Designing a minibinder against a NucA/NucB deoxyribonuclease domain

A leucine just after a proline, on a short helix flanked by arginine- and glycine-bearing loops, is the most distinctive residue of this site. The target was a NucA/NucB deoxyribonuclease domain-containing protein from Pseudomonadota, and the binder was a helical miniprotein of 78 residues. All structures and outcomes here were computed rather than measured, so real binding may differ.

Target sequence: MSKAEDQAKARDEAGTDTCTTGNCPCHGVAVISKSRYPESAQHILDAQAAGQPSILTIDRPNAPLRRAAATGRFPREPGMQPDEYPPAMFLEGGAGASVRNITAGDNMGAGASMGNQLRKYRDGCKATIIVGP

Starting binder: VKLSPEEEREVVEAIDRARRSGSVTGKVLIALALYDFPSLREKYPPLFRELRRRFRTEEGKAEFLRIRPNEALYREVV

Co-folded model of the target and the binder:
Amino acid sequence: MSKAEDQAKARDEAGTDTCTTGNCPCHGVAVISKSRYPESAQHILDAQAAGQPSILTIDRPNAPLRRAAATGRFPREPGMQPDEYPPAMFLEGGAGASVRNITAGDNMGAGASMGNQLRKYRDGCKATIIVGP
Amino acid sequence: VKLSPEEEREVVEAIDRARRSGSVTGKVLIALALYDFPSLREKYPPLFRELRRRFRTEEGKAEFLRIRPNEALYREVV
């Protein structure tokens, strides 16, 4: 099955997955724009190519713990922020995540974009992260 | 690199929330955070040792690896 077909299937499932009970299966898609967020998008591509997963599990309450674990010993640079893939809002993030410094504006913008696209999916839902135009 | 005061407050709040939930996911994440930030261990004196003891058991190792399937990380932390 092609990557495009997998993404289309995930979007269809996410679009119809309106859960009114606590254990309904759910699967979102977040598209990170390469033109708007080139550094974040390139990091996602590089991390996925290196073996990090593209289908992730949302777990927001523990994000601060995972961010601390992923970036606590990572060097800081002025004007930059440590970008993580998988991001800390997902179970698959944290210690062992791919981390690189990118410009603060790119990092914050991409994080806000991803968070907004996934806001309707509760913790425990799956999310496929893809890079788009 | 040290946690900023804001980051520390967020992590402490998350630890407290995870302890109240009792979830295994939370316990694994607490262990990872306390491993990386020794100053936080002093805020929770027995907790890191207790979590490591739990995760050294055969069942505990399976729980840890189910949540974070990384044997090298397990050996480093536990």

Each round mutated the reference, meaning the best design so far, and was judged against it. The first reference was the starting binder, which had no reliable predicted position on the target.

1. With Ile15Tyr + Arg17Met + Leu29Ile in the binder, predicted binding was reduced. The first two mutations put an aromatic ring on helix 1 and removed a positive charge there, while the third moved a side-chain branch closer to the backbone of helix 2. Neither design docked convincingly, so contacts could not explain the difference.

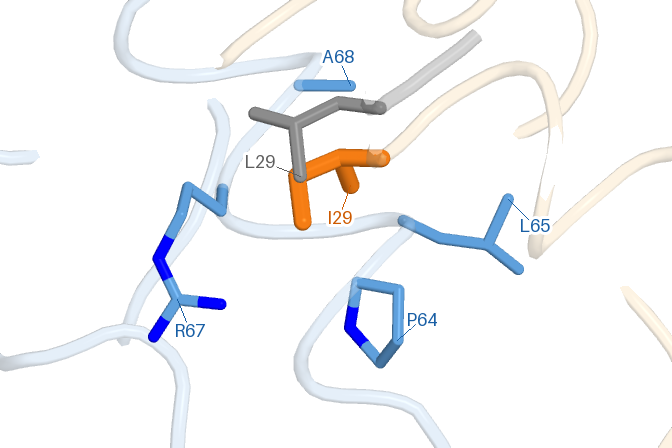
Binder Leu29Ile near target Pro64, Leu65, Arg67 and Ala68, with the old side chain gray, the new one orange and target residues blue. Only one of the repeated predictions is pictured each time, with dashes for its possible hydrogen bonds; only those that persist from model to model count as bonds in the text.

2. Ala14Gly + Arg17Lys + Leu29Val underperformed in silico. Glycine in helix 1 and valine in helix 2 both offer less nonpolar surface and suit a helix less well than the residues they replaced. That may have mattered, but the placement remained too uncertain to tell.

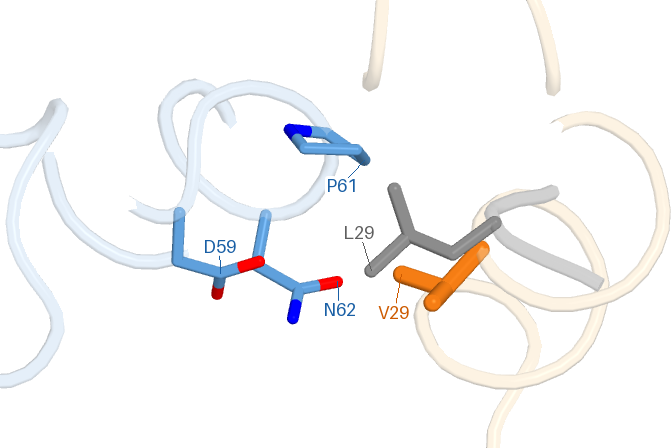
Binder Leu29Val beside target Asp59, Pro61 and Asn62.

3. The modelled interaction got weaker with Val1Phe + Leu32Ala + Arg68Asn. These enlarged the binder's first residue, trimmed a helix 2 leucine and neutralized a loop arginine. No dependable interface appeared.

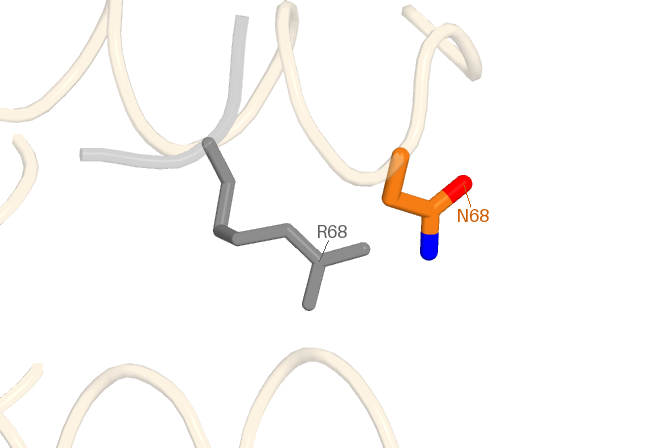
Binder Arg68Asn, with no target residue near enough to be drawn.

4. Glu10Asn + Val11Ile + Arg17Gln reduced predicted binding. Helix 1 traded an acid and a base for neutral amides and gained a little nonpolar bulk, without finding a definite place on the target.

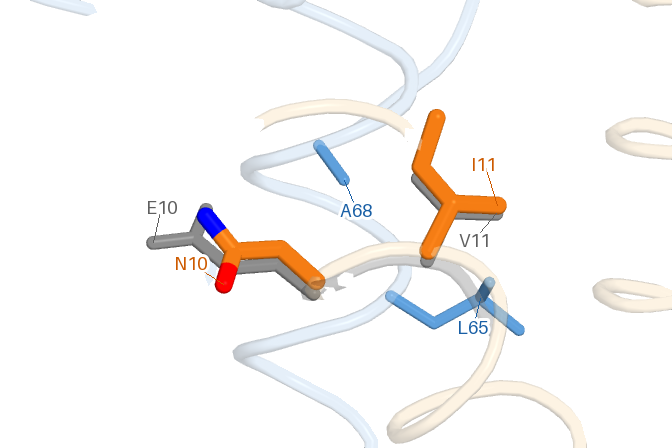
Binder Val11Ile and Glu10Asn near target Leu65 and Ala68.

5. Val11Glu + Phe37Gln + Arg68Gln was predicted to destabilize the complex. Nonpolar side chains on helix 1 and just after helix 2 became polar, which generally makes a surface costlier to bury. Without a credible docking, that was only a possible cause.

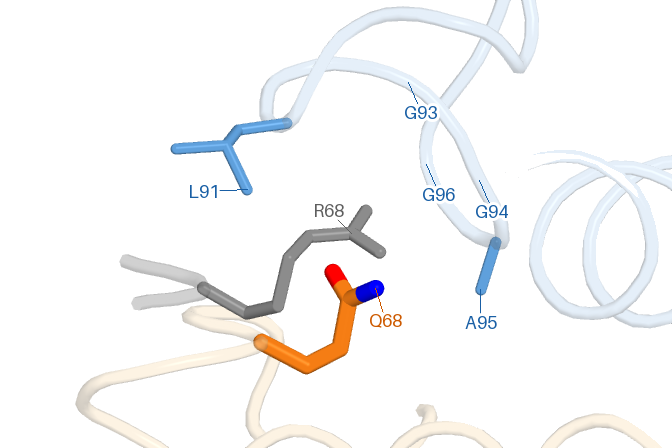
Binder Arg68Gln beside target Leu91, Gly93, Gly94 and Ala95.

6. Next, Leu3Trp + Asp36Gln + Arg68Ile underperformed the reference in silico. The binder gained a large ring near its N-terminus and lost charges from helix 2 and a later loop. Its position on the target stayed unresolved.

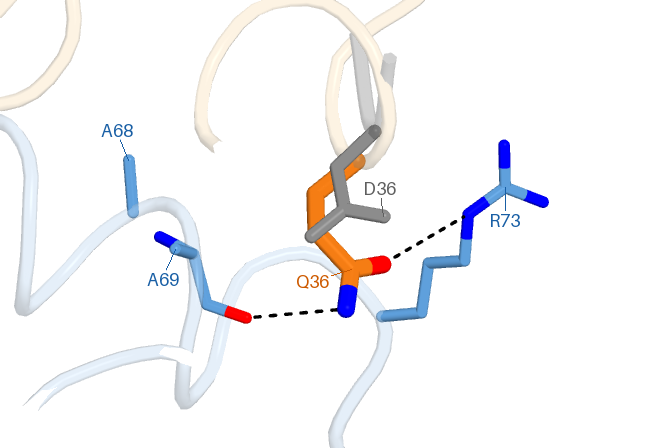
Binder Asp36Gln with target Ala68, Ala69 and Arg73.

7. For Leu29Phe + Leu32Arg + Leu73Gln, the modelled interaction got weaker. Leucines on binder helices 2 and 6 gave way to aromatic, charged and polar side chains. These might have disturbed the binder's own packing, and there were no trustworthy target contacts to compare.

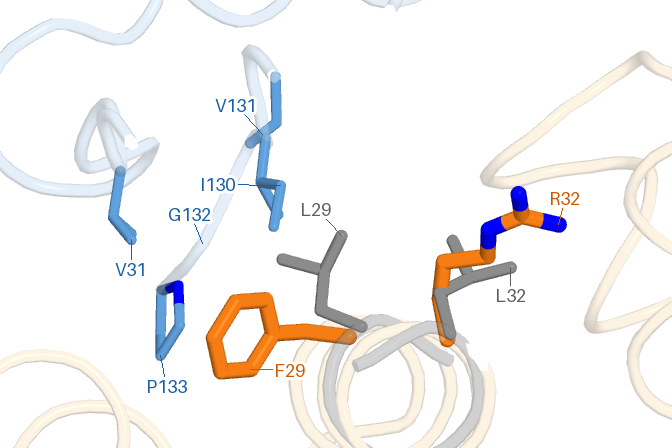
Binder Leu29Phe and Leu32Arg near target Val31, Ile130, Val131 and Pro133.

8. Glu10Ile + Val11Ile + Arg68Ile left predicted binding essentially unchanged. Extra hydrophobic surface on helix 1 and the loop was not enough to settle the binder onto a site, and the starting design remained the reference.

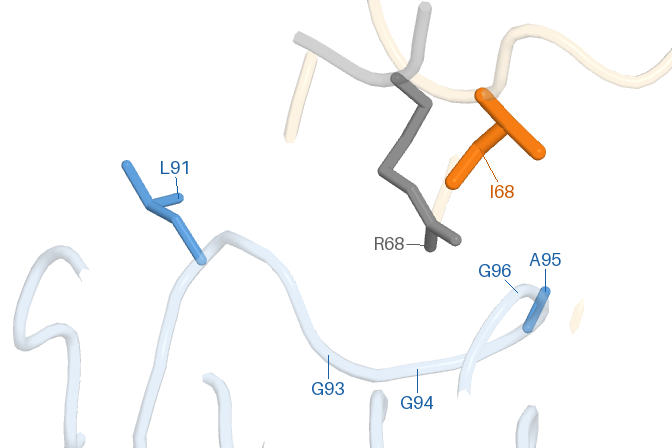
Binder Arg68Ile alongside target Leu91, Gly93, Gly94 and Ala95.

9. Predicted binding was reduced by Ala14Pro + Phe37Tyr + Leu73Ile. The loop and helix 6 mutations were fairly conservative, whereas proline breaks the backbone hydrogen bonding of a helix. That made the helix 1 mutation a plausible suspect, though neither design had an interface clear enough to check.

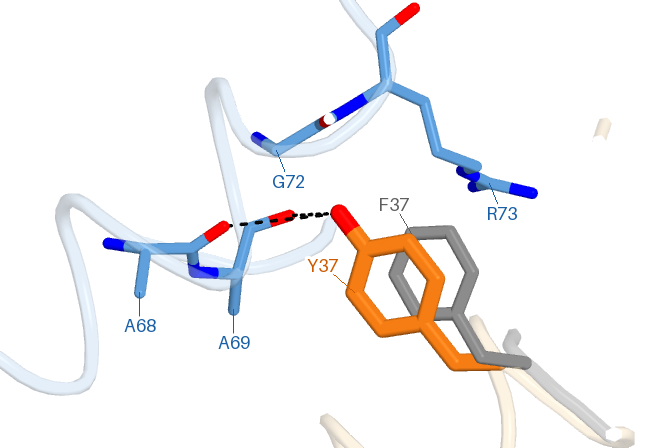
Binder Phe37Tyr near target Ala68, Ala69, Gly72 and Arg73.

10. Ala14Val + Arg17Gln + Arg68Leu underperformed in silico. The binder lost positive charge from helix 1 and the loop and gained branched nonpolar groups, but still had no well-defined way of sitting on the target.

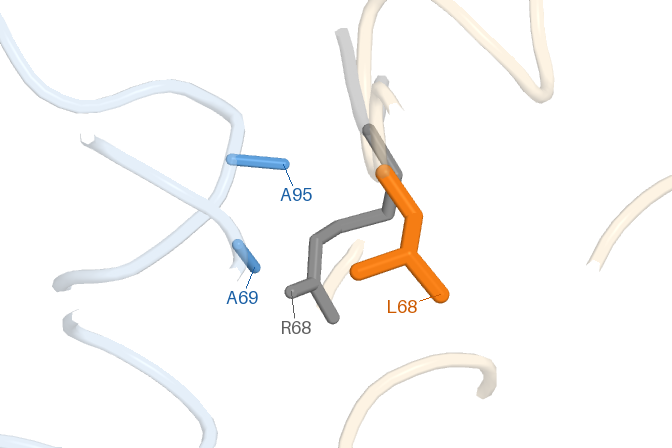
Binder Arg68Leu beside target Ala69 and Ala95.

11. With Val1Gln + Lys2Gly + Tyr35His, the modelled interaction got much stronger, and this design became the reference. The binder now had a credible position on the target. Even so, its N-terminal Gln1 and Gly2 only brushed target Gly72, and His35 on helix 2 made no lasting contact. Removing a lysine near the target's arginine-bearing loop may have eased charge repulsion, or glycine may have let the tail adjust. The new contacts were too slight to explain the gain, and no single mutation could be credited.

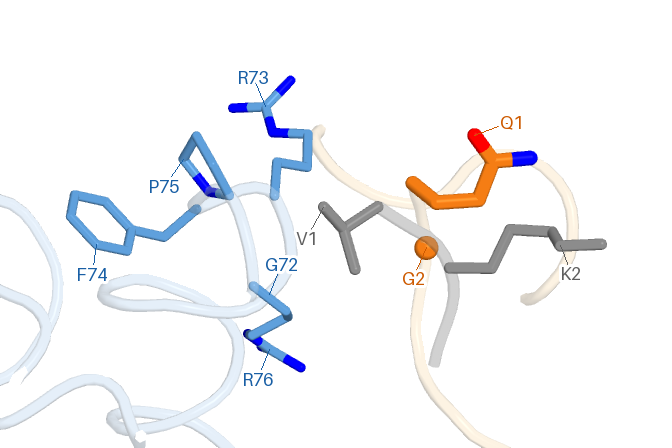
Binder Val1Gln and Lys2Gly beside the target loop from Gly72 to Arg76.

12. Thr25Val + Lys27Leu + Glu42Arg outperformed that design in silico and was carried forward as the reference. On helix 2, Thr25 had only grazed target Asp59, Asn62 and Leu91, whereas Val25 packed against Leu91. Swapping a hydroxyl for a methyl keeps the shape while giving a leucine a more suitable neighbour. Binder Val11 also gained contact with target Pro64, and binder Ile30 with target Leu65, suggesting a closer fit overall. Positions 27 and 42 had no steady hold on the target before or after, but indirect contributions from them could not be excluded.

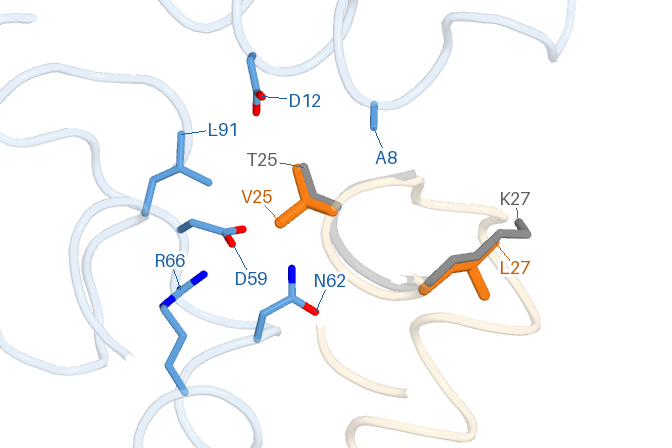
Binder Thr25Val and Lys27Leu with target Asp59, Asn62, Arg66 and Leu91.

13. Gly26Leu + Arg68Asp + Leu73Gly reduced predicted binding. On helix 2, Gly26 had lightly touched target Asn62 and Leu65, and Leu26 now pressed against Asn62. The binder's Arg68 had hydrogen bonded to the backbone of target Gly93, while Asp68, too short and unable to donate that bond, rested on Ala95. Binder position 73 exchanged a faint contact with target Ala95 for one with target Arg73.

The whole binder shifted, perhaps to make room for the new leucine. Its Leu29 picked up target Ala69, Gly94 and Ala95, but its Leu3 lost Ala68, its Ala14 lost Pro64, and its Glu7 lost a salt bridge to Arg76. The new packing apparently did not make up for the loosened N-terminal region.

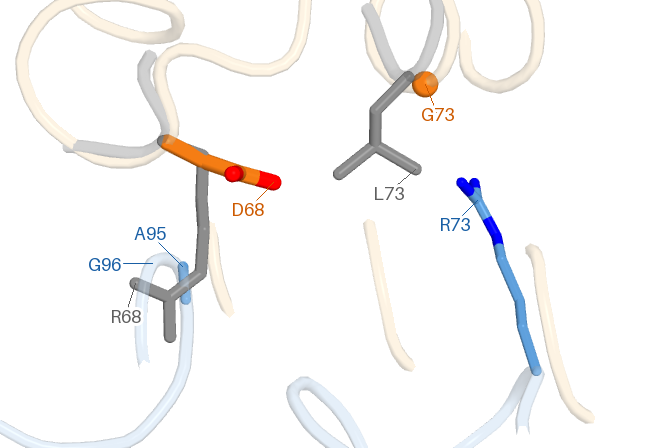
Binder Arg68Asp and Leu73Gly near target Arg73, Ala95 and Gly96.

14. Leu3Ala + Glu7Arg + Glu10Pro was predicted to destabilize the complex severely. In the reference, binder Leu3 lay on target Ala68, Glu7 paired with target Arg76, and Glu10 packed against target Pro64. The variant could no longer be placed reliably. Each mutation offered a reason: alanine has less reach, arginine puts like charges together, and proline can kink helix 1. Their shares could not be separated.

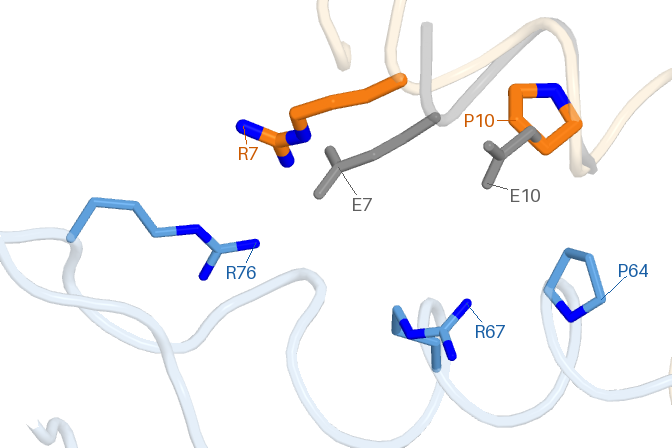
Binder Glu10Pro and Glu7Arg with target Pro64, Arg67 and Arg76.

15. The modelled interaction got far weaker with Leu29Met + Ile30Trp + Leu73Asn. Binder Leu29 had nestled against target Asn62, Leu65 and Arg66, with Ile30 also covering Leu65, while Leu73 merely skimmed target Ala95. No clear docking survived. Tryptophan may have been too large for the space beside Leu65, and flexible methionine may have filled the neighbouring spot less snugly than leucine.

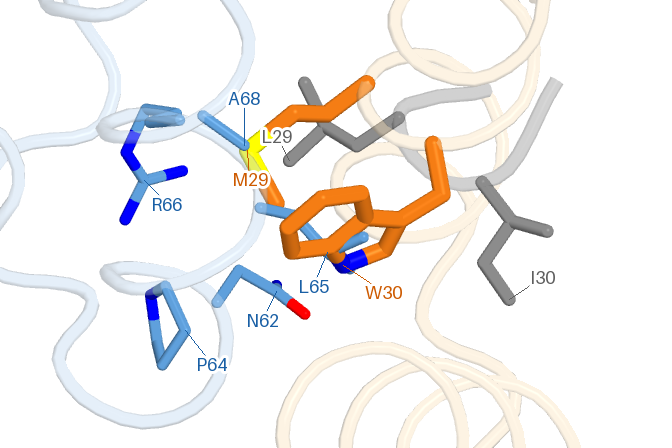
Binder Leu29Met and Ile30Trp overlaid near target Asn62, Pro64, Leu65 and Arg66.

16. Ile30Leu + Ala33Ser + Arg68Lys underperformed by a wide margin in silico. The reference had binder Ile30 against target Leu65, Ala33 at the edge of that same leucine, and Arg68 bonded to the target's Gly93 backbone. Conservative as the mutations looked, the binder lost its defined position. Leucine branches differently from isoleucine, serine brings a hydroxyl to a greasy patch, and lysine lacks arginine's reach and spread of hydrogen bond donors. Any of these might have spoiled a close fit.

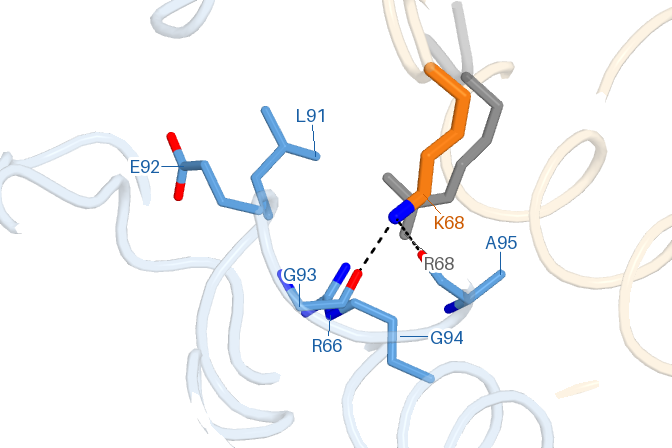
Binder Arg68Lys beside target Arg66 and the loop from Leu91 to Ala95.

17. Predicted binding was sharply reduced by Val11Ile + Ser23Glu + Arg66Lys. Binder Ile11 kept valine's contact with target Pro64 and reached Ala68 as well. Glu23 lost the light touch that the loop serine had made on target Asn62, and binder position 66, on helix 5, had no steady contact either way. Elsewhere, binder Leu3, Arg17 and Ile30 lost their packing on target Ala68, Pro61 and Leu65, respectively. The larger residue at 11 may have propped the surfaces apart, although it was never tested alone.

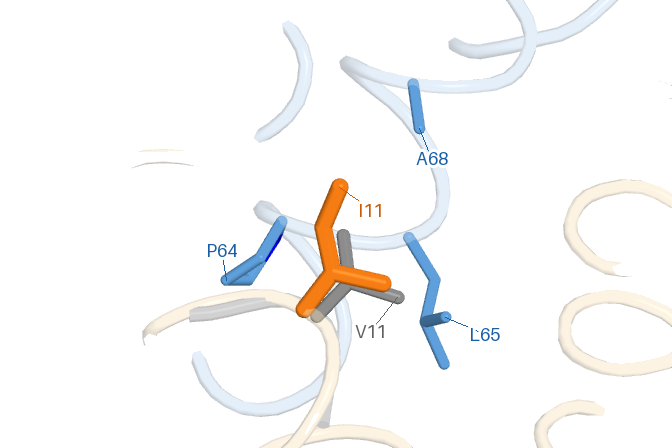
Binder Val11Ile against target Pro64, Leu65 and Ala68.

18. With Leu3His + Ile30Leu + Arg66Trp, the modelled interaction got much weaker. Binder Leu3 and Ile30 had supplied nonpolar packing on target Ala68 and Leu65, while the binder's Arg66 had no consistent partner on the target. The variant had no dependable placement. Polar histidine seemed a poor match for an alanine methyl. Ile30Leu had also appeared in round 16, which added to the suspicion that shape mattered there without proving it.

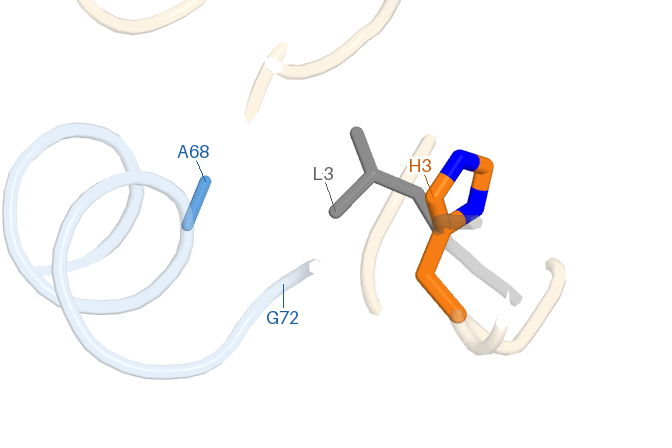
Binder Leu3His overlaid near target Ala68 and Gly72.

19. Glu7Lys + Arg17Gln + Ala18Arg was predicted to destabilize the complex greatly. On binder helix 1, Glu7 had formed the salt bridge with target Arg76, Arg17 had both lain against target Pro61 and hydrogen bonded to its backbone, and Ala18 had just reached target Asn62. Docking became uncertain again. As in round 14, a positive residue at position 7 would be expected to repel Arg76. Glutamine may also have fallen short of Pro61, and the new arginine may have crowded Asn62.

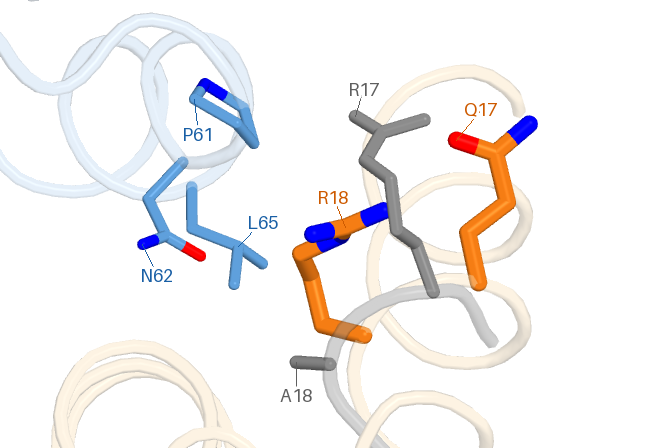
Binder Ala18Arg and Arg17Gln near target Pro61, Asn62 and Leu65.

The best design overall came from round 12. It carried Val1Gln + Lys2Gly + Thr25Val + Lys27Leu + Tyr35His + Glu42Arg, had a confidently modelled interface, and far outperformed the starting binder in silico.

Final binder: QGLSPEEEREVVEAIDRARRSGSVVGLVLIALALHDFPSLRRKYPPLFRELRRRFRTEEGKAEFLRIRPNEALYREVV

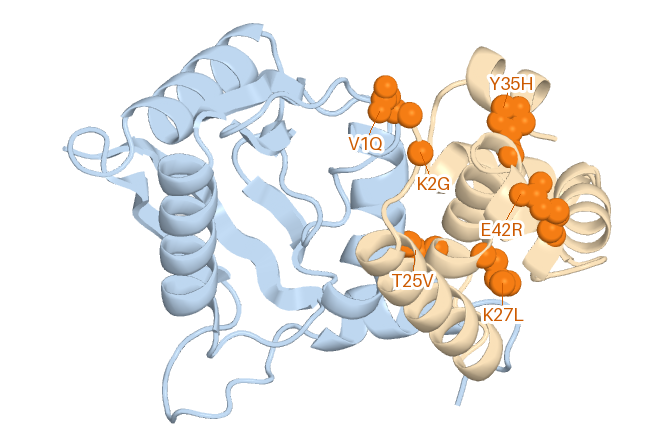
The whole final complex, with the target pale blue, the binder pale orange and the side chains that differ from the start as orange spheres.

For this target, the predictions favor compact, mostly nonpolar cover over Pro64 and Leu65. Binder Glu10, Val11 and Ala14 met Pro64, while Ala14, Leu29 and Ile30 surrounded Leu65, with Leu29 extending to target Asn62 and Arg66. Further out, binder Val25 lay on target Leu91, Leu3 on Ala68, and Phe37 across Ala68, Gly72 and Arg73.

Around that patch, the predictions favor acids facing the target's arginines, with binder Glu7 paired to Arg76 and Asp36 to Arg73. They also favor long hydrogen bond donors facing exposed target backbone, with binder Arg17 at Pro61 and Arg68 at Gly93. Positions 36 and 37 were mutated only before a reliable interface existed, so their case rests mainly on the final model.

The predictions argue against positive charge at binder position 7, proline within helix 1, extra bulk at 11, 18, 26 or 30, and small or polar replacements for Leu3. Even conservative swaps at 30 and 68 belong under suspicion. Since every round combined mutations, these are inferences about individual positions, but they suggest preserving the existing fit, because added contacts were not favored when they cost established ones.